The target is a bacterial NifU-like protein.

Target sequence: MQDLTDLYQSVILDHNRRPRNRGKLPTANRVAHGENPSCGDQCTVYLRLDGDRIGDISFDGSGCAISQASASLMTLNLKGKTAPEAEAIYADVHHLVTTGKVDENNLSDLAALAGVHQFPARIKCATLGWHAALNALKGDPITATTETHKD

Starting minibinder: DDEDEEELEKLMRELLNAIIELEFFFAENPDKFSEEEKKRLYELRDEYKDIVTDEEIDENIREFIEIIEELLDEIEDFYEEMEKKLN

Predicted complex (target, then binder):
Amino acid sequence: MQDLTDLYQSVILDHNRRPRNRGKLPTANRVAHGENPSCGDQCTVYLRLDGDRIGDISFDGSGCAISQASASLMTLNLKGKTAPEAEAIYADVHHLVTTGKVDENNLSDLAALAGVHQFPARIKCATLGWHAALNALKGDPITATTETHKD
Amino acid sequence: DDEDEEELEKLMRELLNAIIELEFFFAENPDKFSEEEKKRLYELRDEYKDIVTDEEIDENIREFIEIIEELLDEIEDFYEEMEKKLN
């Protein structure tokens, strides 16, 4: 039996092949960087906060197939949201990737991440972009990294 | 044609599974591999990314089938080598 169903594989592959909102965002007024040094994943999230809502959001970086697909999915789900709404969506994603449970309240393409729960190291891959986005909303462009060096 | 497109899609899913399994193997063993071995993983991830994002793939299906088959072999060989290292 495959680790991922054919449906979930298709979503992850689609987002690897055609990442949504990838690249620098010239209009960004918030930026944060996240790293997972143990697997070499990096993610930078650029967003433009228009008042209390995310008017636009993008990501860039390098990493595993799951981290890239999750970051792509993140941008689609956070565009238009407030910070509290983004935190609520991430709580649902965190529940999904830690338990594998998919319920009707979060069925969209995010359900593709459900298989991650079987492997604790994969959880960090799936959440990196989300953490970077939440940190960018707080206005701290470097708190998503595990390093405090000047680099 | 339709058969080539189906074979390409099947191979791309196999490639995705292979690279994911290799990435997870390294992630589950974070202190077991040298920097050179990690660099090879990152090169394979980059090759995967270059293939799946290539805009010419649908116009060159047979060529990409061969490229994907070669990358699958490289990933499998590397995974076996790394697995033997860890018992």
């Amino acid at each position: 039996m495959q680790d991922l169903t054919d449906l979930y594989q298709s979503v992850i592959l689609d987002h690897n092949r055609r990442p949504r909102n990838r690249g620098k965002l010239p209009t960004a007024n918030r930026v944060a960087h996240g790293e997972n040094p143990s697997c070499g994943d990096q993610c930078t999230v650029y967003l433009r906060l228009d008042g209390d809502r995310i008017g636009d959001i993008s990501f860039d970086g390098s990493g595993c197939a799951i981290s890239q697909a999750s970051a792509s999915l993140m941008t689609l789900n956070l565009k238009g949201k407030t910070a509290p709404e983004a935190e609520a969506i991430y709580a649902d994603v965190h529940h999904l990737v830690t338990t594998g449970k998919v319920d009707e309240n979060n069925l969209s393409d995010l359900a593709a991440l459900a298989g991650v729960h079987q492997f604790p190291a994969r959880i960090k891959c799936a959440t990196l972009g989300w953490h970077a986005a939440l940190n960018a909303l707080k206005g701290d462009p470097i708190t998503a990294t595990t390093e405090t060096h000047k680099d | 044609d339709d058969e080539d497109e189906e074979e390409l899609e099947k191979l791309m899913r196999e490639l995705l599974n292979a690279i994911i399994e290799l990435e997870f193997f390294f992630a589950e063993n974070p202190d077991k591999f040298s920097e050179e071995e990690k660099k090879r993983l990152y090169e394979l991830r980059d090759e995967y990314k270059d293939i799946v994002t290539d805009e010419e793939i649908d116009e060159n299906i047979r060529e990409f089938i061969e490229i994907i088959e070669e990358l699958l072999d490289e990933i499998e060989d590397f995974y076996e080598e790394m697995e033997k290292k860890l018992n």

Nothing here was measured in a lab: the structures are computer predictions, and every effect is judged from the modelled interface.

Round 1. How does N17D+E23P+R45L compare with the starting binder?

Prediction: It binds far more weakly, so the start remains the incumbent. Binder N17 hydrogen-bonds to target Q9, and E23 to the backbone of target A65. Binder R45, in helix 2, bonds to the target's C39 and G40 backbone and forms a salt bridge with its D41. The variant cannot be placed reliably. Leucine lacks arginine's polar tip and proline may disrupt helix 1, but their effects cannot be separated.

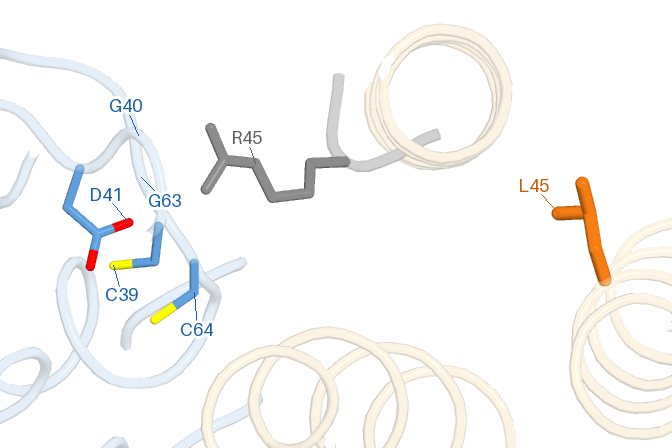
R45L on the earlier pose near target C39, G40 and D41, with the old side chain gray, the new one orange and target residues blue. The close-ups each come from a single predicted structure, whose polar contacts are dashed; some don't hold up in repeat predictions, and the text doesn't count them.

Round 2. What does E9N+R45E+V52A do?

Prediction: Affinity is expected to fall sharply, and no dependable pose emerges. Binder E9 has no lasting contact to lose. R45E, however, would put a negative charge beside target D41, while V52A shrinks a side chain resting against target N16 and R17. Either could contribute.

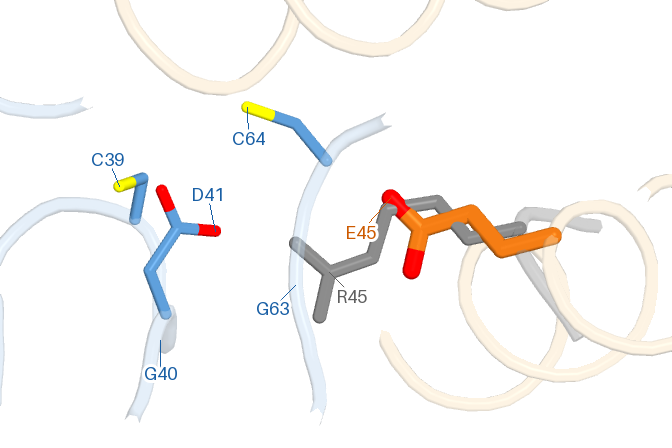
R45E beside target C39, G40 and D41.

Round 3. How does R13T+V52H fare?

Prediction: It ranks much worse, with its placement uncertain. Threonine may be too short to keep binder R13's hydrogen bond to target S10, and histidine brings a polar ring where valine met target N16 and R17.

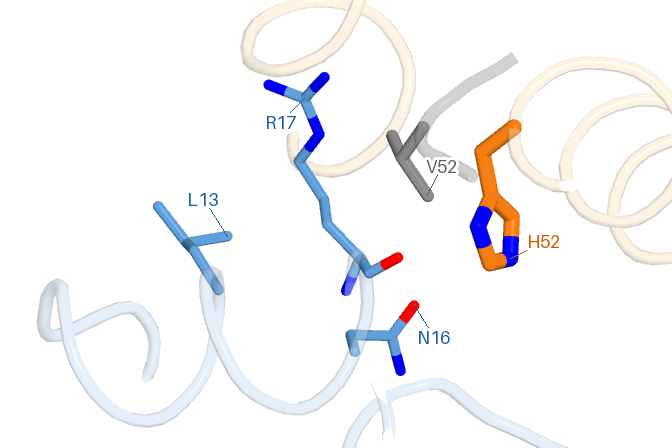
V52H with target L13, N16 and R17.

Round 4. What about V52I alone?

Prediction: Binding is much stronger, and this variant becomes the incumbent. Isoleucine keeps valine's contacts, including a backbone hydrogen bond to target R17, and also reaches target L13. Elsewhere, binder F24 picks up target C125. One extra carbon plausibly improves the hydrophobic fit in this design.

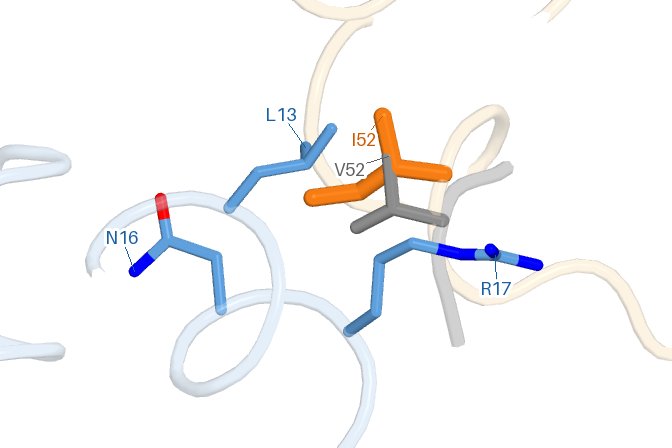
V52I with target L13, N16 and R17.

Round 5. What follows from L16I+K49V?

Prediction: This is a far poorer predicted binder than the incumbent. Binder L16 lies against target Q9, I12 and L13, whereas isoleucine, branching closer to the backbone, reaches only I12. V49 loses lysine's hydrogen bond to the target G63 backbone. A new salt bridge from binder E21 to target R122 apparently cannot compensate.

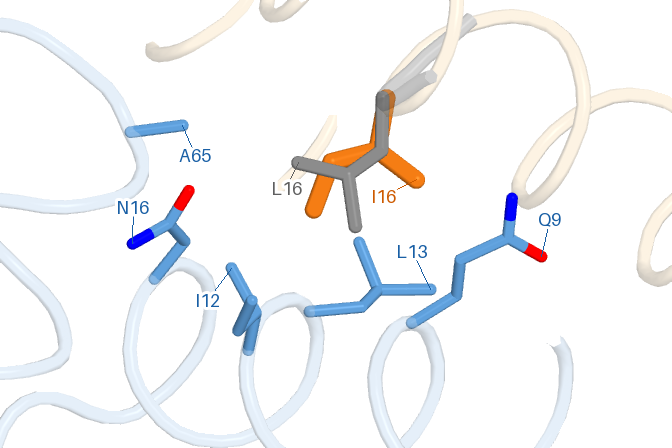
L16I near target Q9, I12 and L13.

Round 6. Where does N17D+E23S+R45K rank?

Prediction: It ranks far worse and has no trustworthy pose. In the incumbent, binder N17 only grazes target Q9, but E23 contacts target C64 and A65, and R45 bonds to the backbone of target C39, G40 and G63. Lysine keeps the charge but offers fewer hydrogen-bond donors, and serine may fall short of glutamate's partners.

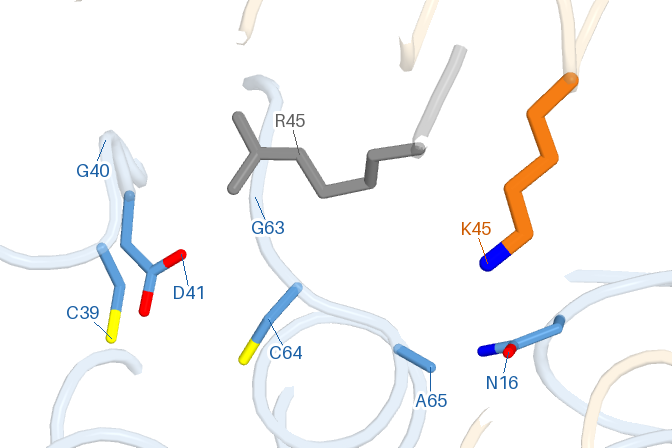
R45K on the earlier pose near target C39, G40, D41 and G63.

Round 7. What is the effect of I19F in helix 1?

Prediction: It is expected to reduce affinity greatly. Binder I19 just brushes target A65, and phenylalanine finds no stable partner. Binder A27 gains contact with target R122, while F24 loses target C125. The ring may shift how the helix sits, though these contacts hardly explain so large a loss.

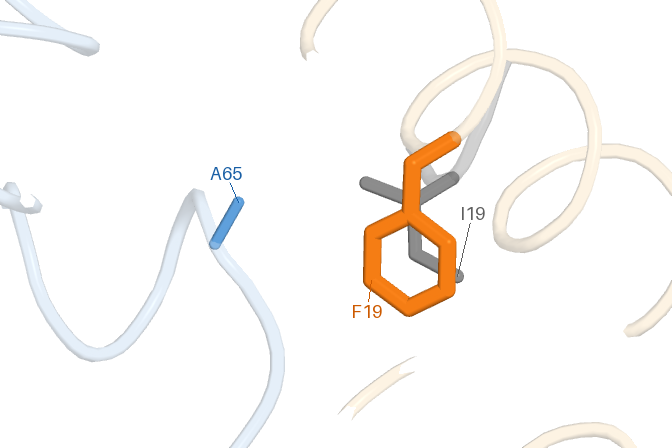
I19F near target A65.

Round 8. How does E28D+I52E compare?

Prediction: Binding is much weaker, and the model cannot settle on a complex. Binder E28 only skims target F119, A121 and R122. The likelier cause is I52E, which would press a charge against target L13, although it is not tested alone.

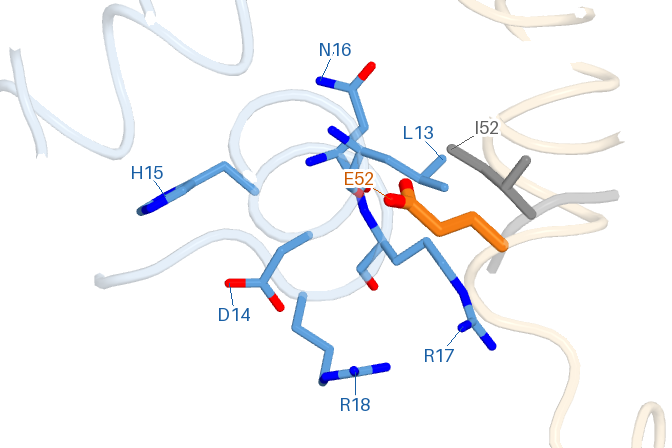
I52E on the earlier pose near target L13, N16 and R17.

Round 9. What happens with Y48F+I52W?

Prediction: The design ranks far worse, with no reliable placement. Phenylalanine lacks the hydroxyl with which binder Y48 can hydrogen-bond to target N16, and tryptophan may be too bulky for isoleucine's spot beside target L13 and R17.

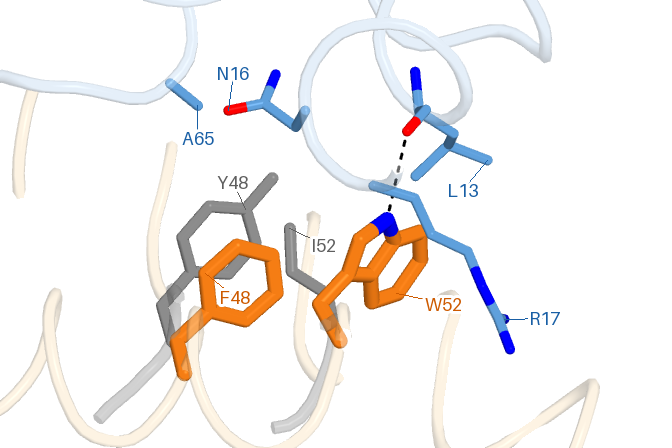
Y48F+I52W near target L13, N16 and R17.

Round 10. What does E28K do?

Prediction: It binds more weakly. Glutamate sat at the fringe of the interface, whereas lysine forms a salt bridge with target E104 in a different pose. The new pairing therefore comes with another binding arrangement and does not simply add to the old one.

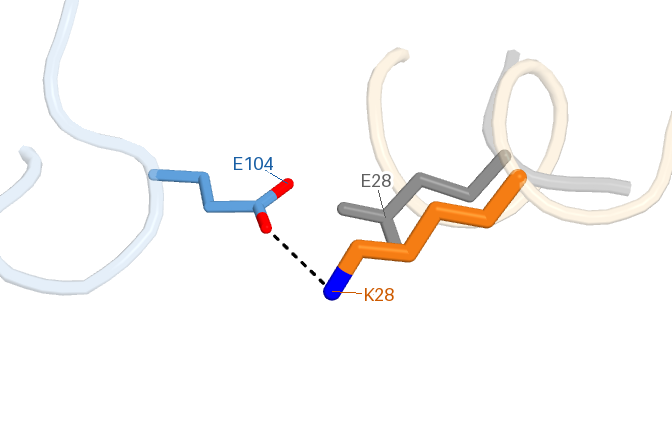
E28K near target E104, with the old binder laid onto the new pose.

Round 11. How does M12L+F24T+P30H fare?

Prediction: It binds far more tightly and is the new incumbent. Binder L12 keeps target L13 but loses R17. T24 trades phenylalanine's contacts with target I66 and C125 for F119 and R122, hydrogen-bonding to the latter. H30 rests against target S38, which proline scarcely reached. Binder R13 gains a bond to target Q9, and target R122 also engages binder E23 and the I20 backbone. A smaller, polar residue at 24 may make room for this network, but no change is isolated.

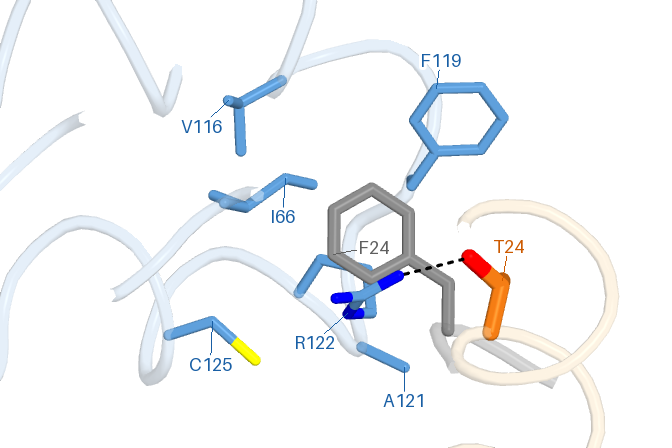
F24T among target I66, F119, R122 and C125.

Round 12. What comes of K49F+T53R in helix 2?

Prediction: The pair is expected to enhance affinity and joins the incumbent. Binder K49 sat near the like charge of target R22, while phenylalanine lies against target N16, C64 and Q68. R53 keeps threonine's contact with target R17, adds P19, and hydrogen-bonds to Q68 and the N16 backbone. These gains seem to outweigh its own closeness to target R22 and the loss of binder R13's bond to target Q9.

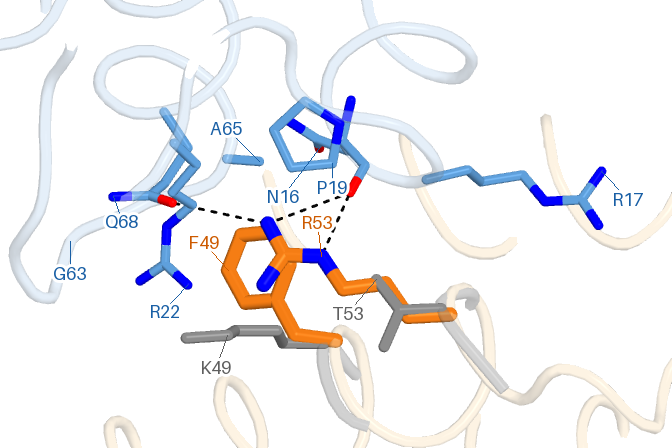
K49F+T53R near target N16, R17, P19, R22 and Q68.

Round 13. Where does F49M+I52V land?

Prediction: Binding is about the same, and the incumbent stays. Binder M49 keeps target N16 and Q68 and swaps C64 for A65, though R53 loses target P19. Valine matches isoleucine, which in this incumbent no longer reaches target L13. Isoleucine's earlier advantage may thus depend on its surroundings.

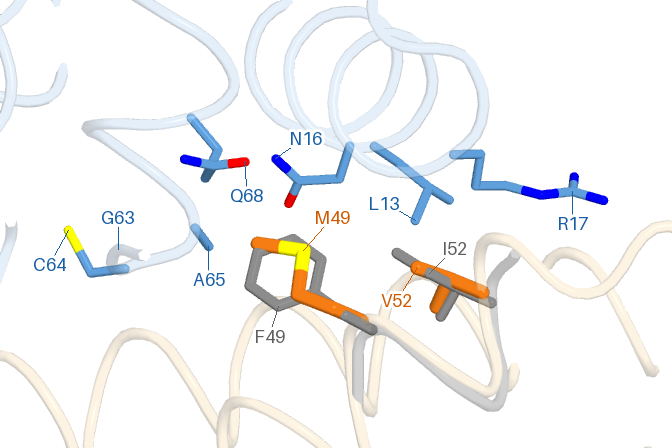
F49M+I52V near target N16, R17, A65 and Q68.

Round 14. What is the result of E28R?

Prediction: It ranks about level and is not kept. Both side chains merely graze target A121, and binder R13 gains a contact with target S10. Positive charge at 28 appears tolerable here, so round 10 sets no general rule against it.

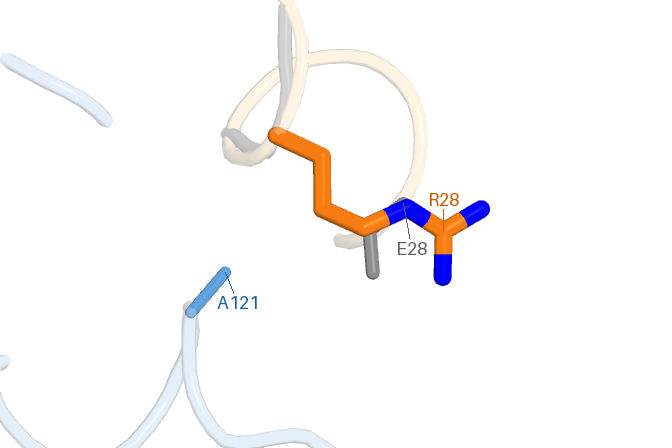
E28R near target A121.

Round 15. How does Y48F+I52V+R53K compare?

Prediction: Predicted binding is weaker. Binder F48 still touches target N16 but cannot hydrogen-bond to it. K53 loses arginine's bonds to target N16 and Q68 while staying near the positive R22. V52 keeps its contacts and adds target L13, so the missing hydrogen bonds are the likelier explanation.

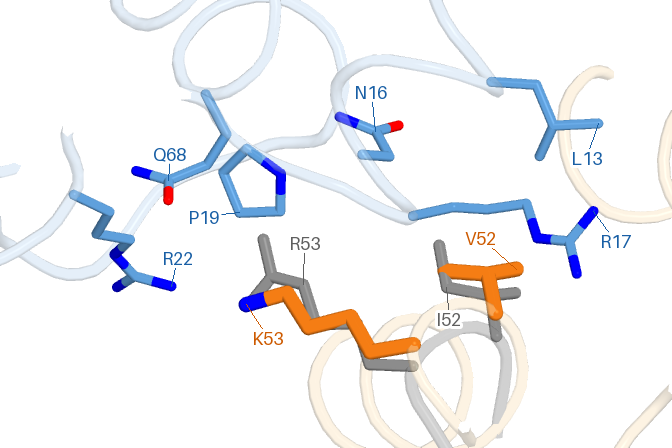
I52V and R53K near target N16, R17, R22 and Q68.

Round 16. What does I19F+E23L+R53S do?

Prediction: It is a much poorer binder, with no convincing pose. I19F already ranked badly alone. Leucine cannot form binder E23's salt bridge to target R122, and serine is probably too short to replace R53's bonds to target N16 and Q68.

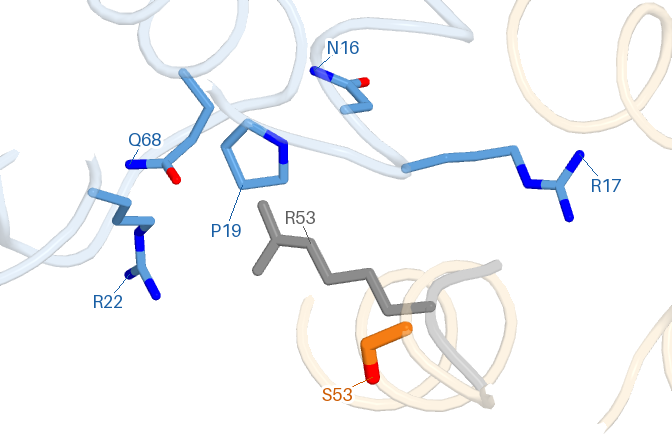
R53S on the earlier pose near target N16, R17, P19 and Q68.

The best design is the round 12 incumbent, carrying M12L+F24T+P30H+K49F+V52I+T53R. It is predicted to bind far more tightly than the start, with a confidently modelled interface.

Final sequence: DDEDEEELEKLLRELLNAIIELETFFAENHDKFSEEEKKRLYELRDEYFDIIRDEEIDENIREFIEIIEELLDEIEDFYEEMEKKLN

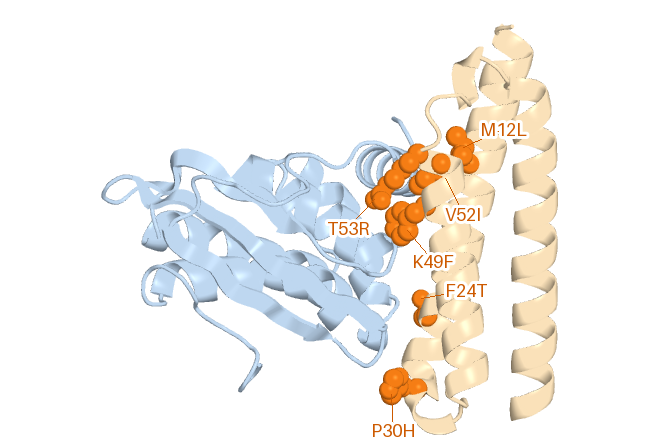
The final complex, with the target pale blue, the binder pale orange and side chains that differ from the start as orange spheres.

On binder helix 1, the predictions favor hydrophobic L12, L16 and I20 against target I12, L13 and I66, with N17 bonding to target Q9. They favor acidic E23 and small, polar T24 around target R122, and H30 beside target S38.

On helix 2, they favor R45 for target D41 and the nearby backbone, Y48 with its hydroxyl for target N16, and R53 for target N16 and Q68. Position 49 suits a sizeable hydrophobic residue, phenylalanine or methionine, and 52 a compact branched one, isoleucine or, in some settings, valine.

The predictions argue against phenylalanine at 19 and show no gain from a positive charge at 28. With less certainty, since these changes came in groups, they discourage replacing L16, E23 or R45, shortening R53, and putting a tiny, polar or bulky side chain at 52.